Designing a minibinder against a MarR family regulator

A phenylalanine sits among charged residues on a helix of the target, a MarR family transcriptional regulator from Bacillota. The site runs along this helix, through a short loop and into the next helix. The binder is a 63-residue minibinder with two helices.

Target sequence: MMGELALFDIENSLGFLLAKSHKKAFNEFKTRLEPYNLTPPQFAAMAFLWKKDGINQIQLGELMDADRTTIGGIVDRLERMGLIERAINPADRRASILFVTDKGRSMQEKLEFIAAEFNNWLGRKFSEEELVDLKAKLKKIRYI

Starting binder sequence: SLEERREEIDEEIDEVFEEGIALYDRVDARGGRSTPEEERERQRLKEEFQRLLKELREVNRQM

Modelled complex:
């Protein structure tokens, strides 16, 4: 019987806790981004490009751990919004070089402030030491 | 109490954040650049946000 040794407790399992914590964080950030017509993945793409633009779509996909279809949709949407532009590679559009536009750069400070508030909200019940420890443990999981 | 202090800091953080966003939005609606006064106020609000966050984390440490 599964209960005889209690090898698995779904609600207390690390995988379930991570999945539900992610869902909570994603939905909360999504709500904060709605007035700016951005999703959390679109914000993440902009955040990487604000840090370093002049990379191609493949490189951005690698930074985001996103498959080809997902990153293509994100890049297409950001371009339609006028936040990024691409220097076209006629041989392969996915090798095109991505740059942040003046419009995209002008939004950086406000959107980064919103992200800072969201991260404060997410961690508002923790001390600094607890947050440092939590991040270190999450990184240990991420880089197994 | 520490719980009351935490709630006060939470409210102050919310107020500072809302003020900062409202300032960004006013500049955007005007279509112009921030004035030097607006830039100073934005910087003040960011600094206050960070100060309050640090206080919040210290109160949490004591609880």
């Amino acid at each position: 019987m599964m209960g005889e040794l209690a090898l698995f407790d779904i609600e207390n399992s690390l995988g379930f806790l991570l999945a539900k914590s992610h869902k909570k964080a994603f939905n909360e950030f999504k709500t904060r981004l709605e007035p700016y017509n951005l999703t959390p993945p679109q914000f993440a793409a902009m955040a990487f490009l604000w840090k370093k633009d002049g990379i191609n779509q493949i490189q951005l996909g690698e930074l985001m751990d996103a498959d080809r279809t997902t990153i293509g949709g994100i890049v297409d949407r950001l371009e339609r919004m006028g936040l990024i532009e691409r220097a076209i590679n006629p041989a392969d559009r996915r090798a095109s070089i991505l740059f942040v536009t003046d419009k995209g750069r002008s939004m950086q400070e406000k959107l980064e402030f919103i992200a800072a508030e969201f991260n404060n909200w997410l961690g508002r019940k923790f001390s600094e030491e607890e947050l440092v420890d939590l991040k270190a443990k999450l990184k240990k999981i991420r880089y197994i | 109490s520490l719980e009351e202090r935490r709630e006060e800091i939470d409210e102050e953080i919310d107020e500072v954040f809302e003020e900062g966003i409202a300032l960004y939005d006013r500049v955007d609606a005007r279509g112009g650049r921030s004035t030097p006064e607006e830039e100073r106020e934005r910087q003040r609000l960011k600094e206050e946000f960070q100060r309050l966050l640090k206080e919040l984390r210290e109160v949490n440490r004591q609880m």

All structures and outcomes here are computed predictions, and none comes from an experiment. Every substitution is in the binder, and residues numbered above 100 belong to the target. Each variant is made from the best design so far and compared with it, and its substitutions carry forward only where stated.

In the starting design, the binder's first helix lays Phe17, Ile21 and Tyr24 along the target helix around Phe113, while Asp25 and Asp28 pair with Lys110. Its second helix stretches from the target's Glu109, past Asn120, to the loop from Arg124 to Ser127 and just beyond.

1. Problem: Is predicted binding preserved on changing leucine 56 to glutamine and asparagine 60 to tryptophan? Solution: No, it is reduced. On the second helix, Leu56 rests against Arg124, whereas Gln56 hydrogen bonds to Asn120. Asn60 hydrogen bonds to the loop backbone at Arg124 and Phe126, but Trp60 keeps only the bond to Arg124, and binder Arg61 loses touch with Ser127. The bulky ring may fit the loop less well than a small amide, though either substitution could be responsible.

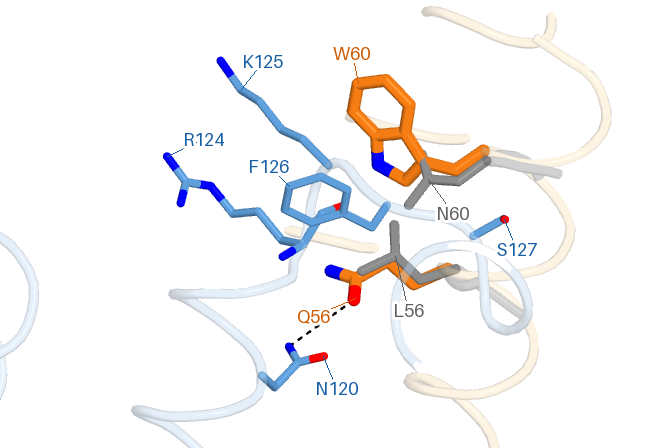
Asparagine 60 to tryptophan and leucine 56 to glutamine, with old side chains gray, new ones orange, and target Asn120 and Arg124 to Ser127 blue. In every panel, a dashed line is a polar contact in that particular model; the discussion ignores those that don't recur across predictions.

2. Problem: Judge the variant with aspartate 14 to arginine and isoleucine 21 to valine: does predicted binding drop? Solution: No, it holds steady. On the first helix, Asp14 lies near the like charge of Glu117, while Arg14 finds no lasting partner. Val21 touches Phe113 where Ile21 touches Ile114. Hydrogen bonds appear from binder Asp25 to target Tyr36 and from binder Arg57 to Asn120, but Lys46 loses its salt bridge to Glu109. Gains and losses may cancel.

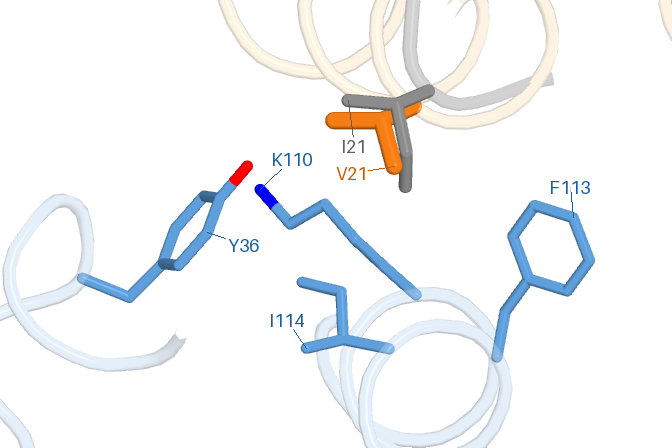
Isoleucine 21 to valine, with target Tyr36, Lys110, Phe113 and Ile114.

3. Problem: Is modelled binding enhanced by phenylalanine 17 to leucine and leucine 56 to isoleucine? Solution: No, it is greatly diminished. Beforehand, Phe17 spans Phe113, Ile114 and Glu117, and Leu56 meets Arg124. The variant cannot be placed reliably on the target, so its contacts are unknown. Both new side chains are hydrophobic, which suggests that size or shape matters at one or both positions.

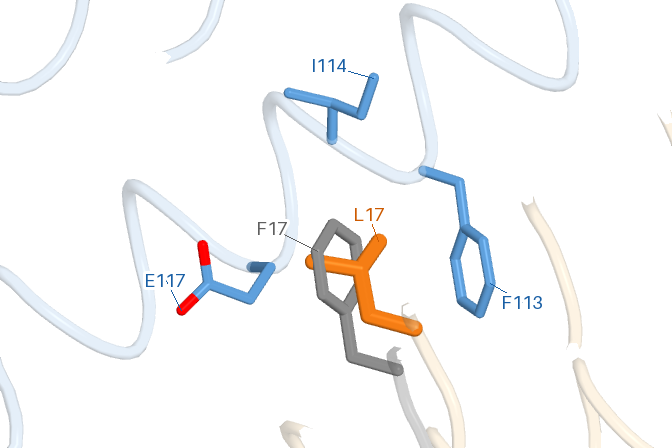
Phenylalanine 17 to leucine, with target Phe113, Ile114 and Glu117.

4. Problem: Is binding expected to get worse or better with phenylalanine 17 to isoleucine, aspartate 28 to glutamate and arginine 42 to valine? Solution: Worse, most likely. Ile17 keeps Phe113 and Glu117 but misses Ile114. Glu28 preserves the salt bridge to Lys110, while Val42, on the second helix, gives up the one to Glu109. Binder Tyr24 also loses its hydrogen bond to Glu109, and Phe49 leaves Phe113 and Glu117. Thinner packing and lost charge pairing may both contribute.

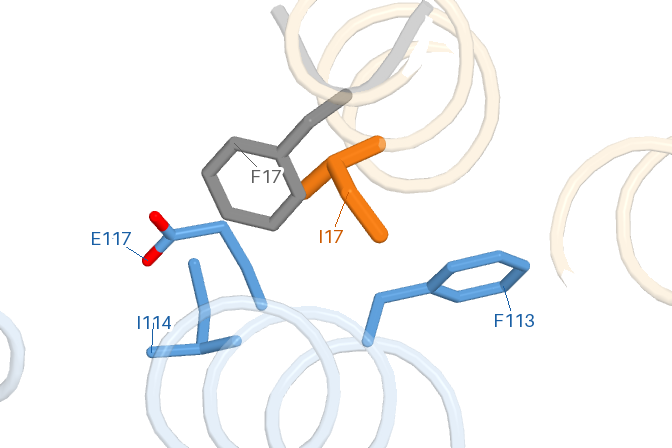
Phenylalanine 17 to isoleucine, with target Phe113, Ile114 and Glu117.

5. Problem: Should the binder stick better with aspartate 10 to phenylalanine, tyrosine 24 to methionine and arginine 42 to lysine? Solution: Yes, predicted binding improves. On the first helix, Phe10 lies against Arg124, which Asp10 only grazes. Met24 gives up the tyrosine's hydrogen bond but keeps its packing with Glu109 and Lys110 and adds Phe113, which Ile21 now reaches too. Lys42 retains the salt bridge to Glu109. Fuller nonpolar cover of Phe113 may help, although no substitution is tested alone. All three carry forward.

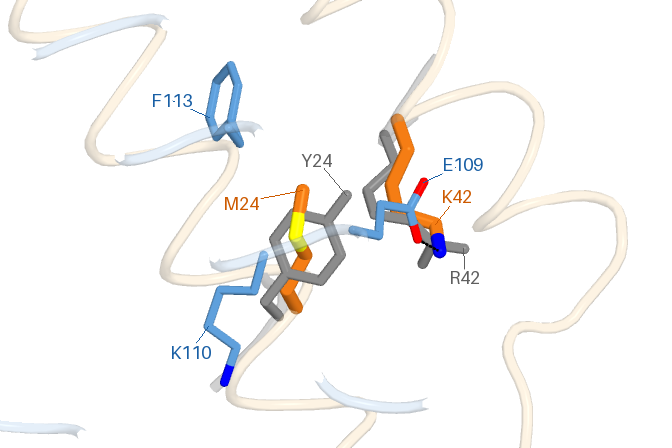
Tyrosine 24 to methionine and arginine 42 to lysine, with target Glu109, Lys110 and Phe113.

6. Problem: Is the variant with arginine 6 to glutamate and arginine 57 to tyrosine predicted to be the better binder? Solution: No, it is predicted worse. Early in the first helix, Glu6 forms a salt bridge with Lys125, which Arg6 hardly reaches. Tyr57 lies against Ser127, Glu128 and Leu131 but lacks the arginine's salt bridge to Glu128 and hydrogen bond to Asn120. Binder Phe17, Phe49 and Leu53 also lose contacts. These losses seem to outweigh the gains, including a salt bridge from Arg61 to Glu129.

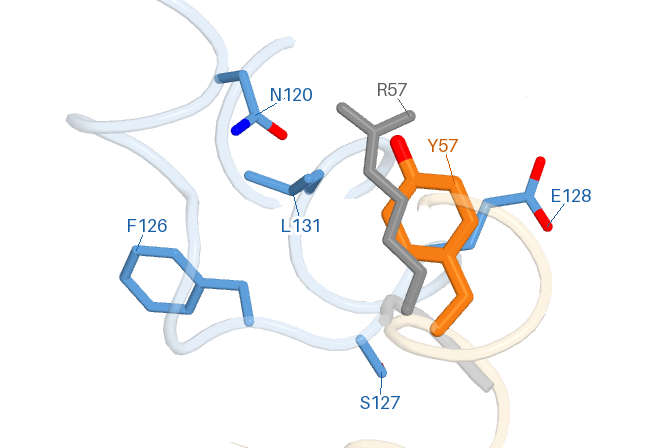
Arginine 57 to tyrosine, with target Asn120, Ser127, Glu128 and Leu131.

7. Problem: Is predicted binding preserved with arginine 6 to glutamine, aspartate 28 to glycine and leucine 56 to isoleucine? Solution: Yes, it is essentially preserved. Gln6, like Arg6, only brushes Lys125. Gly28 forfeits the salt bridge to Lys110, and Ile56 draws back from Arg124. Meanwhile binder Phe10 gains Lys125 and Phe49 gains Ala116, which may compensate.

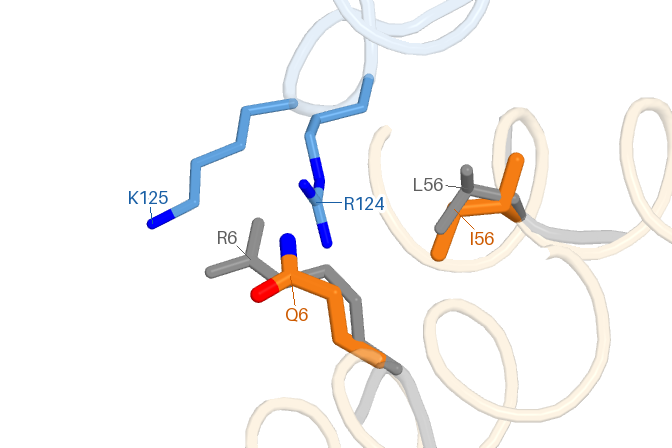
Leucine 56 to isoleucine and arginine 6 to glutamine, with target Arg124 and Lys125.

8. Problem: Judge methionine 24 to arginine, lysine 42 to methionine and phenylalanine 49 to leucine: does predicted binding drop? Solution: Yes, it drops sharply. No trustworthy arrangement of the complex emerges. The substitutions put a positive charge where Met24 meets Lys110 and Phe113, remove a charge paired with Glu109, and take away a second-helix ring that covers Phe113, Glu117 and Asn120. Any of these could be costly.

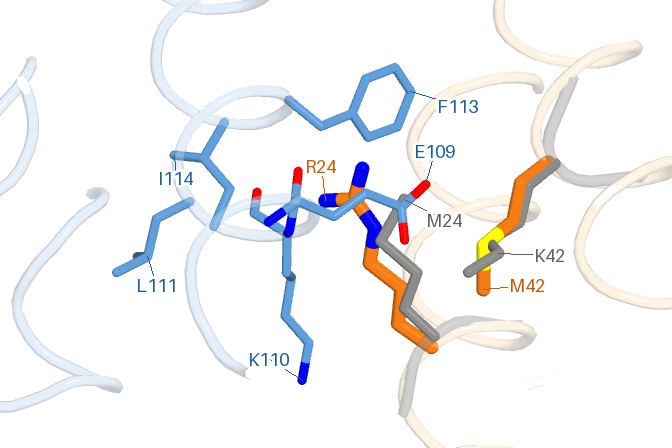
Methionine 24 to arginine and lysine 42 to methionine, laid onto the earlier design's pose, with target Glu109, Lys110 and Phe113.

9. Problem: Is modelled binding enhanced by phenylalanine 17 to glutamine? Solution: No, it is greatly diminished. Gln17 still touches Phe113 and Glu117 and even hydrogen bonds to the latter, but it loses Ile114, and binder Arg57 loses its bond to Asn120. This lone substitution isolates position 17. A hydrogen bond apparently cannot replace a broad nonpolar ring over the patch formed by Phe113 and Ile114.

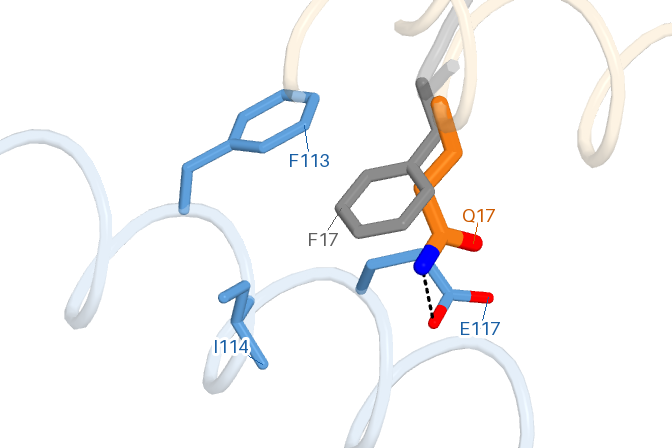
Phenylalanine 17 to glutamine, with target Phe113, Ile114 and Glu117.

10. Problem: Is binding expected to get worse or better with leucine 56 to phenylalanine and arginine 61 to threonine? Solution: Much worse, most likely. Phe56 rests on Arg124 as leucine does. Near the end of the second helix, Thr61 only skims Ser127 and Glu128, whereas Arg61 sits against Ser127, and binder Asn60 loses Lys125. These modest contact changes do not explain so large a decline.

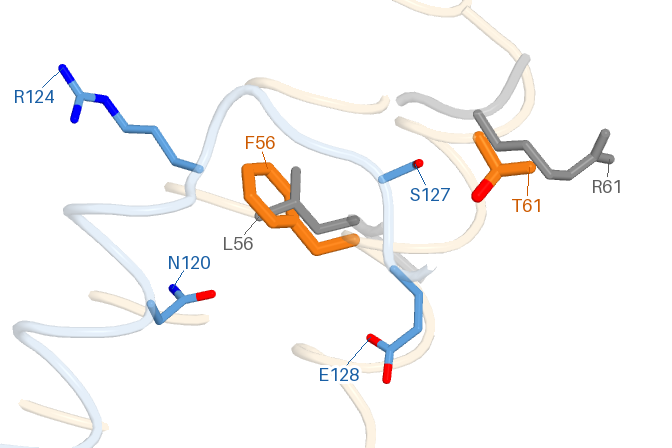
Leucine 56 to phenylalanine and arginine 61 to threonine, with target Asn120, Arg124, Ser127 and Glu128.

11. Problem: Should the binder stick better with arginine 6 to glutamine and isoleucine 21 to phenylalanine? Solution: No, predicted binding gets worse. Gln6 stays at the fringe of Lys125. Phe21 keeps Phe113 and Ile114 and adds Glu117, but Phe17 loses Ile114, Phe49 loses Glu117, and Lys46 loses its salt bridge to Glu109. The extra ring may crowd its binder neighbors, gaining contact at their expense.

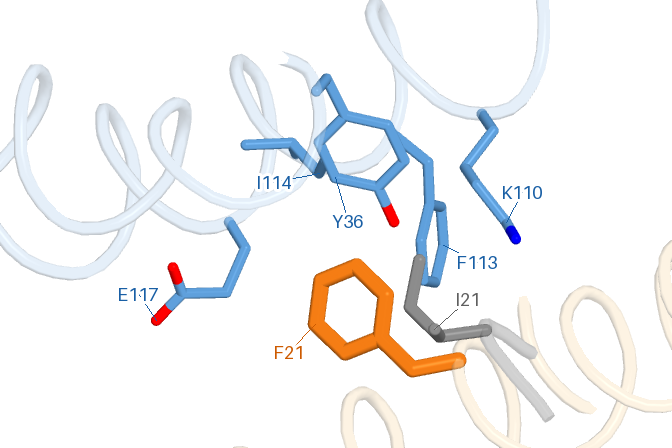
Isoleucine 21 to phenylalanine, with target Tyr36, Lys110, Phe113, Ile114 and Glu117.

12. Problem: Is the variant with phenylalanine 10 to serine, lysine 46 to proline and leucine 56 to phenylalanine predicted to be the better binder? Solution: No, it is predicted far worse. Beforehand, Phe10 and Leu56 both lean on Arg124, and Lys46 pairs with Glu109. Afterward, the binder's position is too uncertain to assign contacts. Proline lacks a backbone amide hydrogen and may disrupt the second helix, though the other substitutions could share the blame.

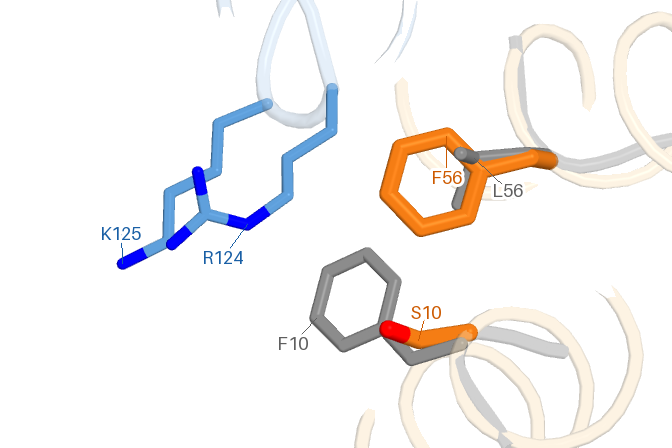
Leucine 56 to phenylalanine and phenylalanine 10 to serine, laid onto the earlier design's pose, with target Arg124 and Lys125.

13. Problem: Is predicted binding preserved with phenylalanine 17 to asparagine, glycine 20 to leucine and aspartate 25 to threonine? Solution: No, it is severely reduced. Asn17 hydrogen bonds to Glu117 and loses Ile114, just as Gln17 does. One helical turn along, Leu20 presses on Phe113, which glycine scarcely meets, while Thr25 loses the salt bridge to Lys110. Variant 9 suggests that removing the ring could be enough to cause the decline.

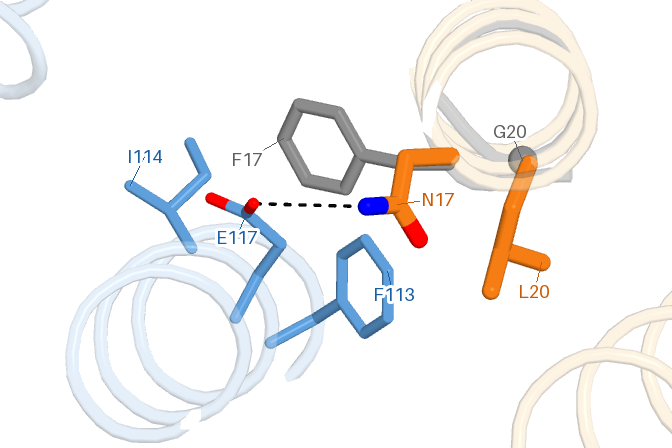
Phenylalanine 17 to asparagine and glycine 20 to leucine, with target Phe113, Ile114 and Glu117.

14. Problem: Judge methionine 24 to glutamine: does predicted binding drop? Solution: Yes, it drops steeply. Met24 lies across Glu109, Lys110 and Phe113, but with Gln24 the binder finds no convincing placement. The two side chains are similar in length, so polarity is the likely difficulty. An amide is a poor partner for an aromatic ring and the hydrocarbon stems of its charged neighbors.

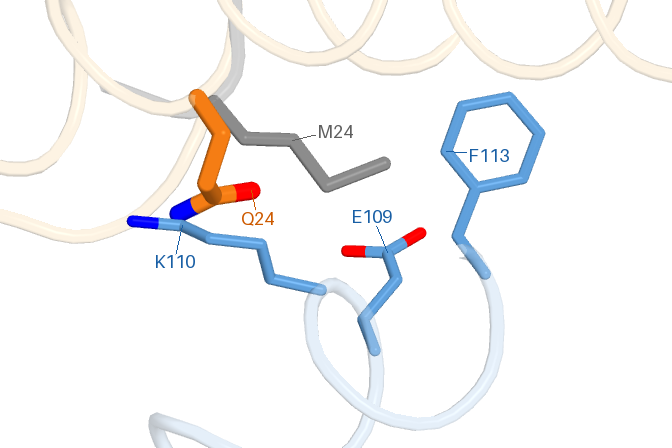
Methionine 24 to glutamine, laid onto the earlier design's pose, with target Glu109, Lys110 and Phe113.

15. Problem: Is modelled binding enhanced by arginine 6 to lysine and phenylalanine 10 to methionine? Solution: No, it is essentially unaltered. Lys6 remains peripheral, grazing Arg124 and Lys125. Met10 does not maintain the ring's contact with Arg124, while binder Phe49 picks up Ala116. The packing between Phe10 and Arg124 therefore appears dispensable in this setting.

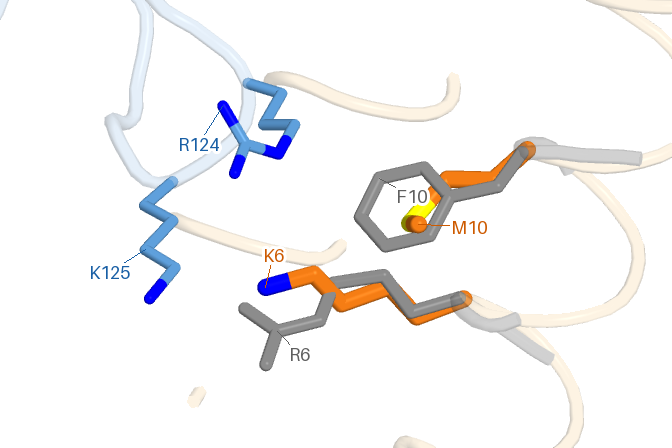
Arginine 6 to lysine and phenylalanine 10 to methionine, with target Arg124 and Lys125.

16. Problem: Is binding expected to get worse or better with arginine 6 to glutamine? Solution: Better, most likely. Either residue only brushes Lys125, but binder Phe10 now settles against that lysine. Removing a positive charge beside Arg124 and Lys125 may ease repulsion. Variants 6, 7 and 11 also remove this charge and gain this contact, so their other substitutions may mask a benefit. Gln6 carries forward.

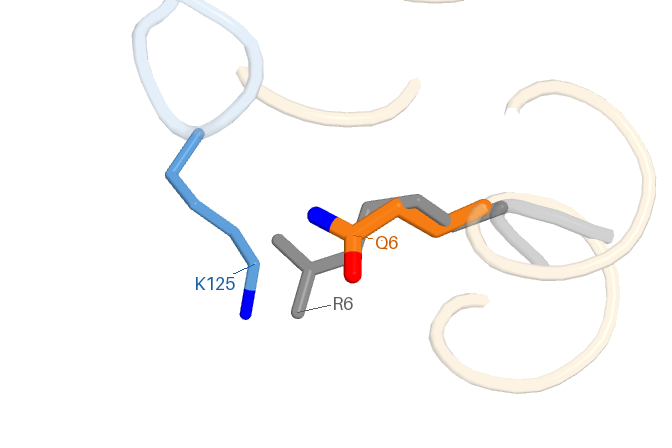
Arginine 6 to glutamine, with target Lys125.

17. Problem: Should the binder stick better with phenylalanine 17 to asparagine, glycine 20 to glutamate and leucine 56 to alanine? Solution: No, predicted binding gets much worse. The complex is too uncertain to show new contacts. The variant removes the ring over Phe113 and Ile114, adds a charge beside Phe113 and shortens the side chain that meets Arg124. The result fits the earlier losses at position 17 without isolating that cause.

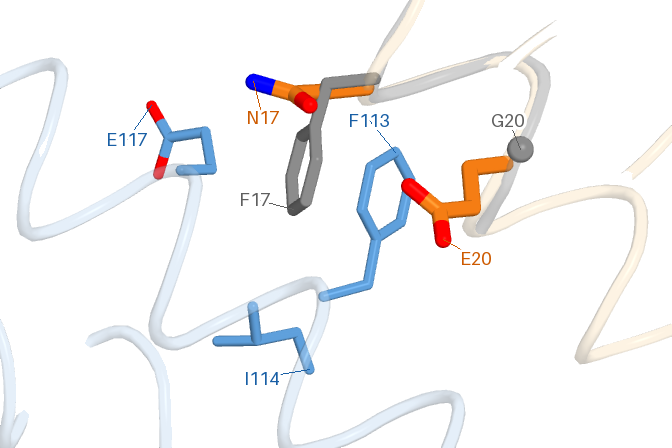
Phenylalanine 17 to asparagine and glycine 20 to glutamate, laid onto the earlier design's pose, with target Phe113, Ile114 and Glu117.

18. Problem: Is the variant with lysine 46 to phenylalanine and leucine 53 to glutamine predicted to be the better binder? Solution: Yes, it is predicted better. Phe46 surrenders the salt bridge to Glu109 but still lies against that residue and also reaches Phe113, while Lys42 continues to supply a countercharge. Further along the second helix, Gln53 keeps leucine's contact with Asn120 and adds a hydrogen bond. Ring against ring, amide against amide, or both may account for the gain. Both substitutions carry forward.

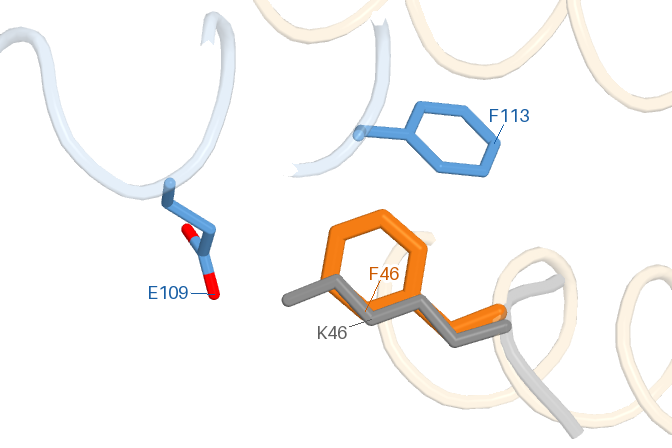
Lysine 46 to phenylalanine, with target Glu109 and Phe113.

19. Problem: Is predicted binding preserved with aspartate 14 to glutamine, glutamine 62 to arginine and methionine 63 to leucine? Solution: Yes, it is essentially preserved. Gln14 removes the like charge near Glu117 but makes only glancing contact. Positions 62 and 63, at the binder's tail, have no lasting target contact before or after. As in variant 2, the apparent repulsion at position 14 seems to cost little.

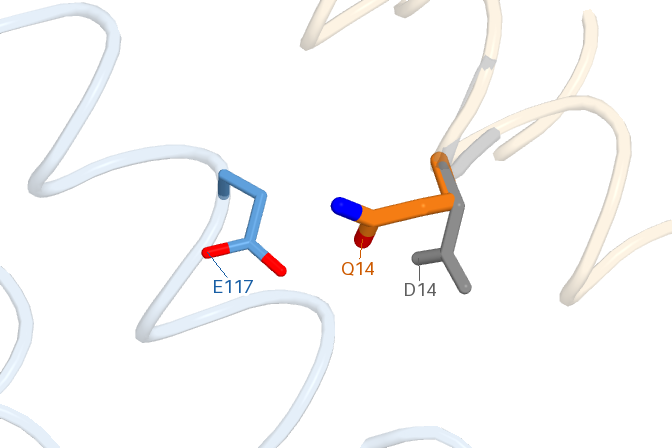
Aspartate 14 to glutamine, with target Glu117.

The best design overall is variant 18, which differs from the start by Gln6, Phe10, Met24, Lys42, Phe46 and Gln53. It is predicted to bind far better than the starting design, and its interface is modelled with confidence.

Final binder sequence: SLEERQEEIFEEIDEVFEEGIALMDRVDARGGRSTPEEEREKQRLFEEFQRLQKELREVNRQM

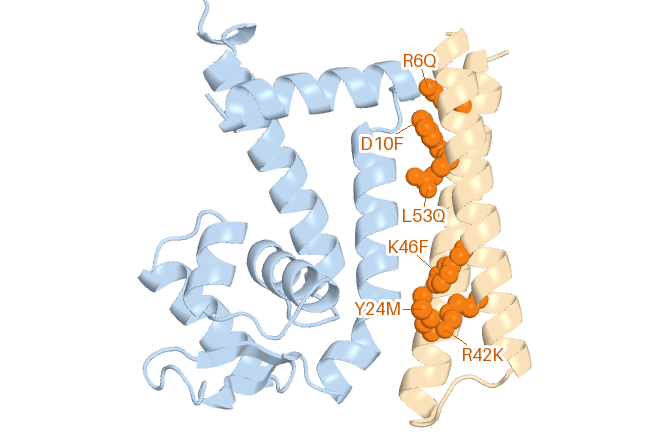
The final complex, with the target pale blue, the binder pale orange and side chains that differ from the start as orange spheres.

The predictions favor, above all, nonpolar cover for the target's Phe113 and Ile114, supplied by binder Phe17, Ile21, Met24, Phe46 and Phe49. The clearest evidence is for a phenylalanine ring at 17 and a hydrophobic side chain at 24, since glutamine alone at either position brings a large predicted loss.

Around this core, the favored design pairs Lys42 with Glu109, and Asp25 and Asp28 with Lys110. It offers amides for hydrogen bonding, Gln53 to Asn120 and Asn60 to the loop backbone, and keeps Leu56 against Arg124 and Arg57 against Glu128. These preferences are less certain because they come from combined substitutions. Neutral Gln6 near Lys125 is favored over arginine in its own right, while positions 14, 62 and 63 appear tolerant.

The predictions argue against smaller or polar residues at 17 and against glutamine or arginine at 24. More tentatively, they disfavor aromatic rings at 21, 56, 57 and 60, and proline within the second helix.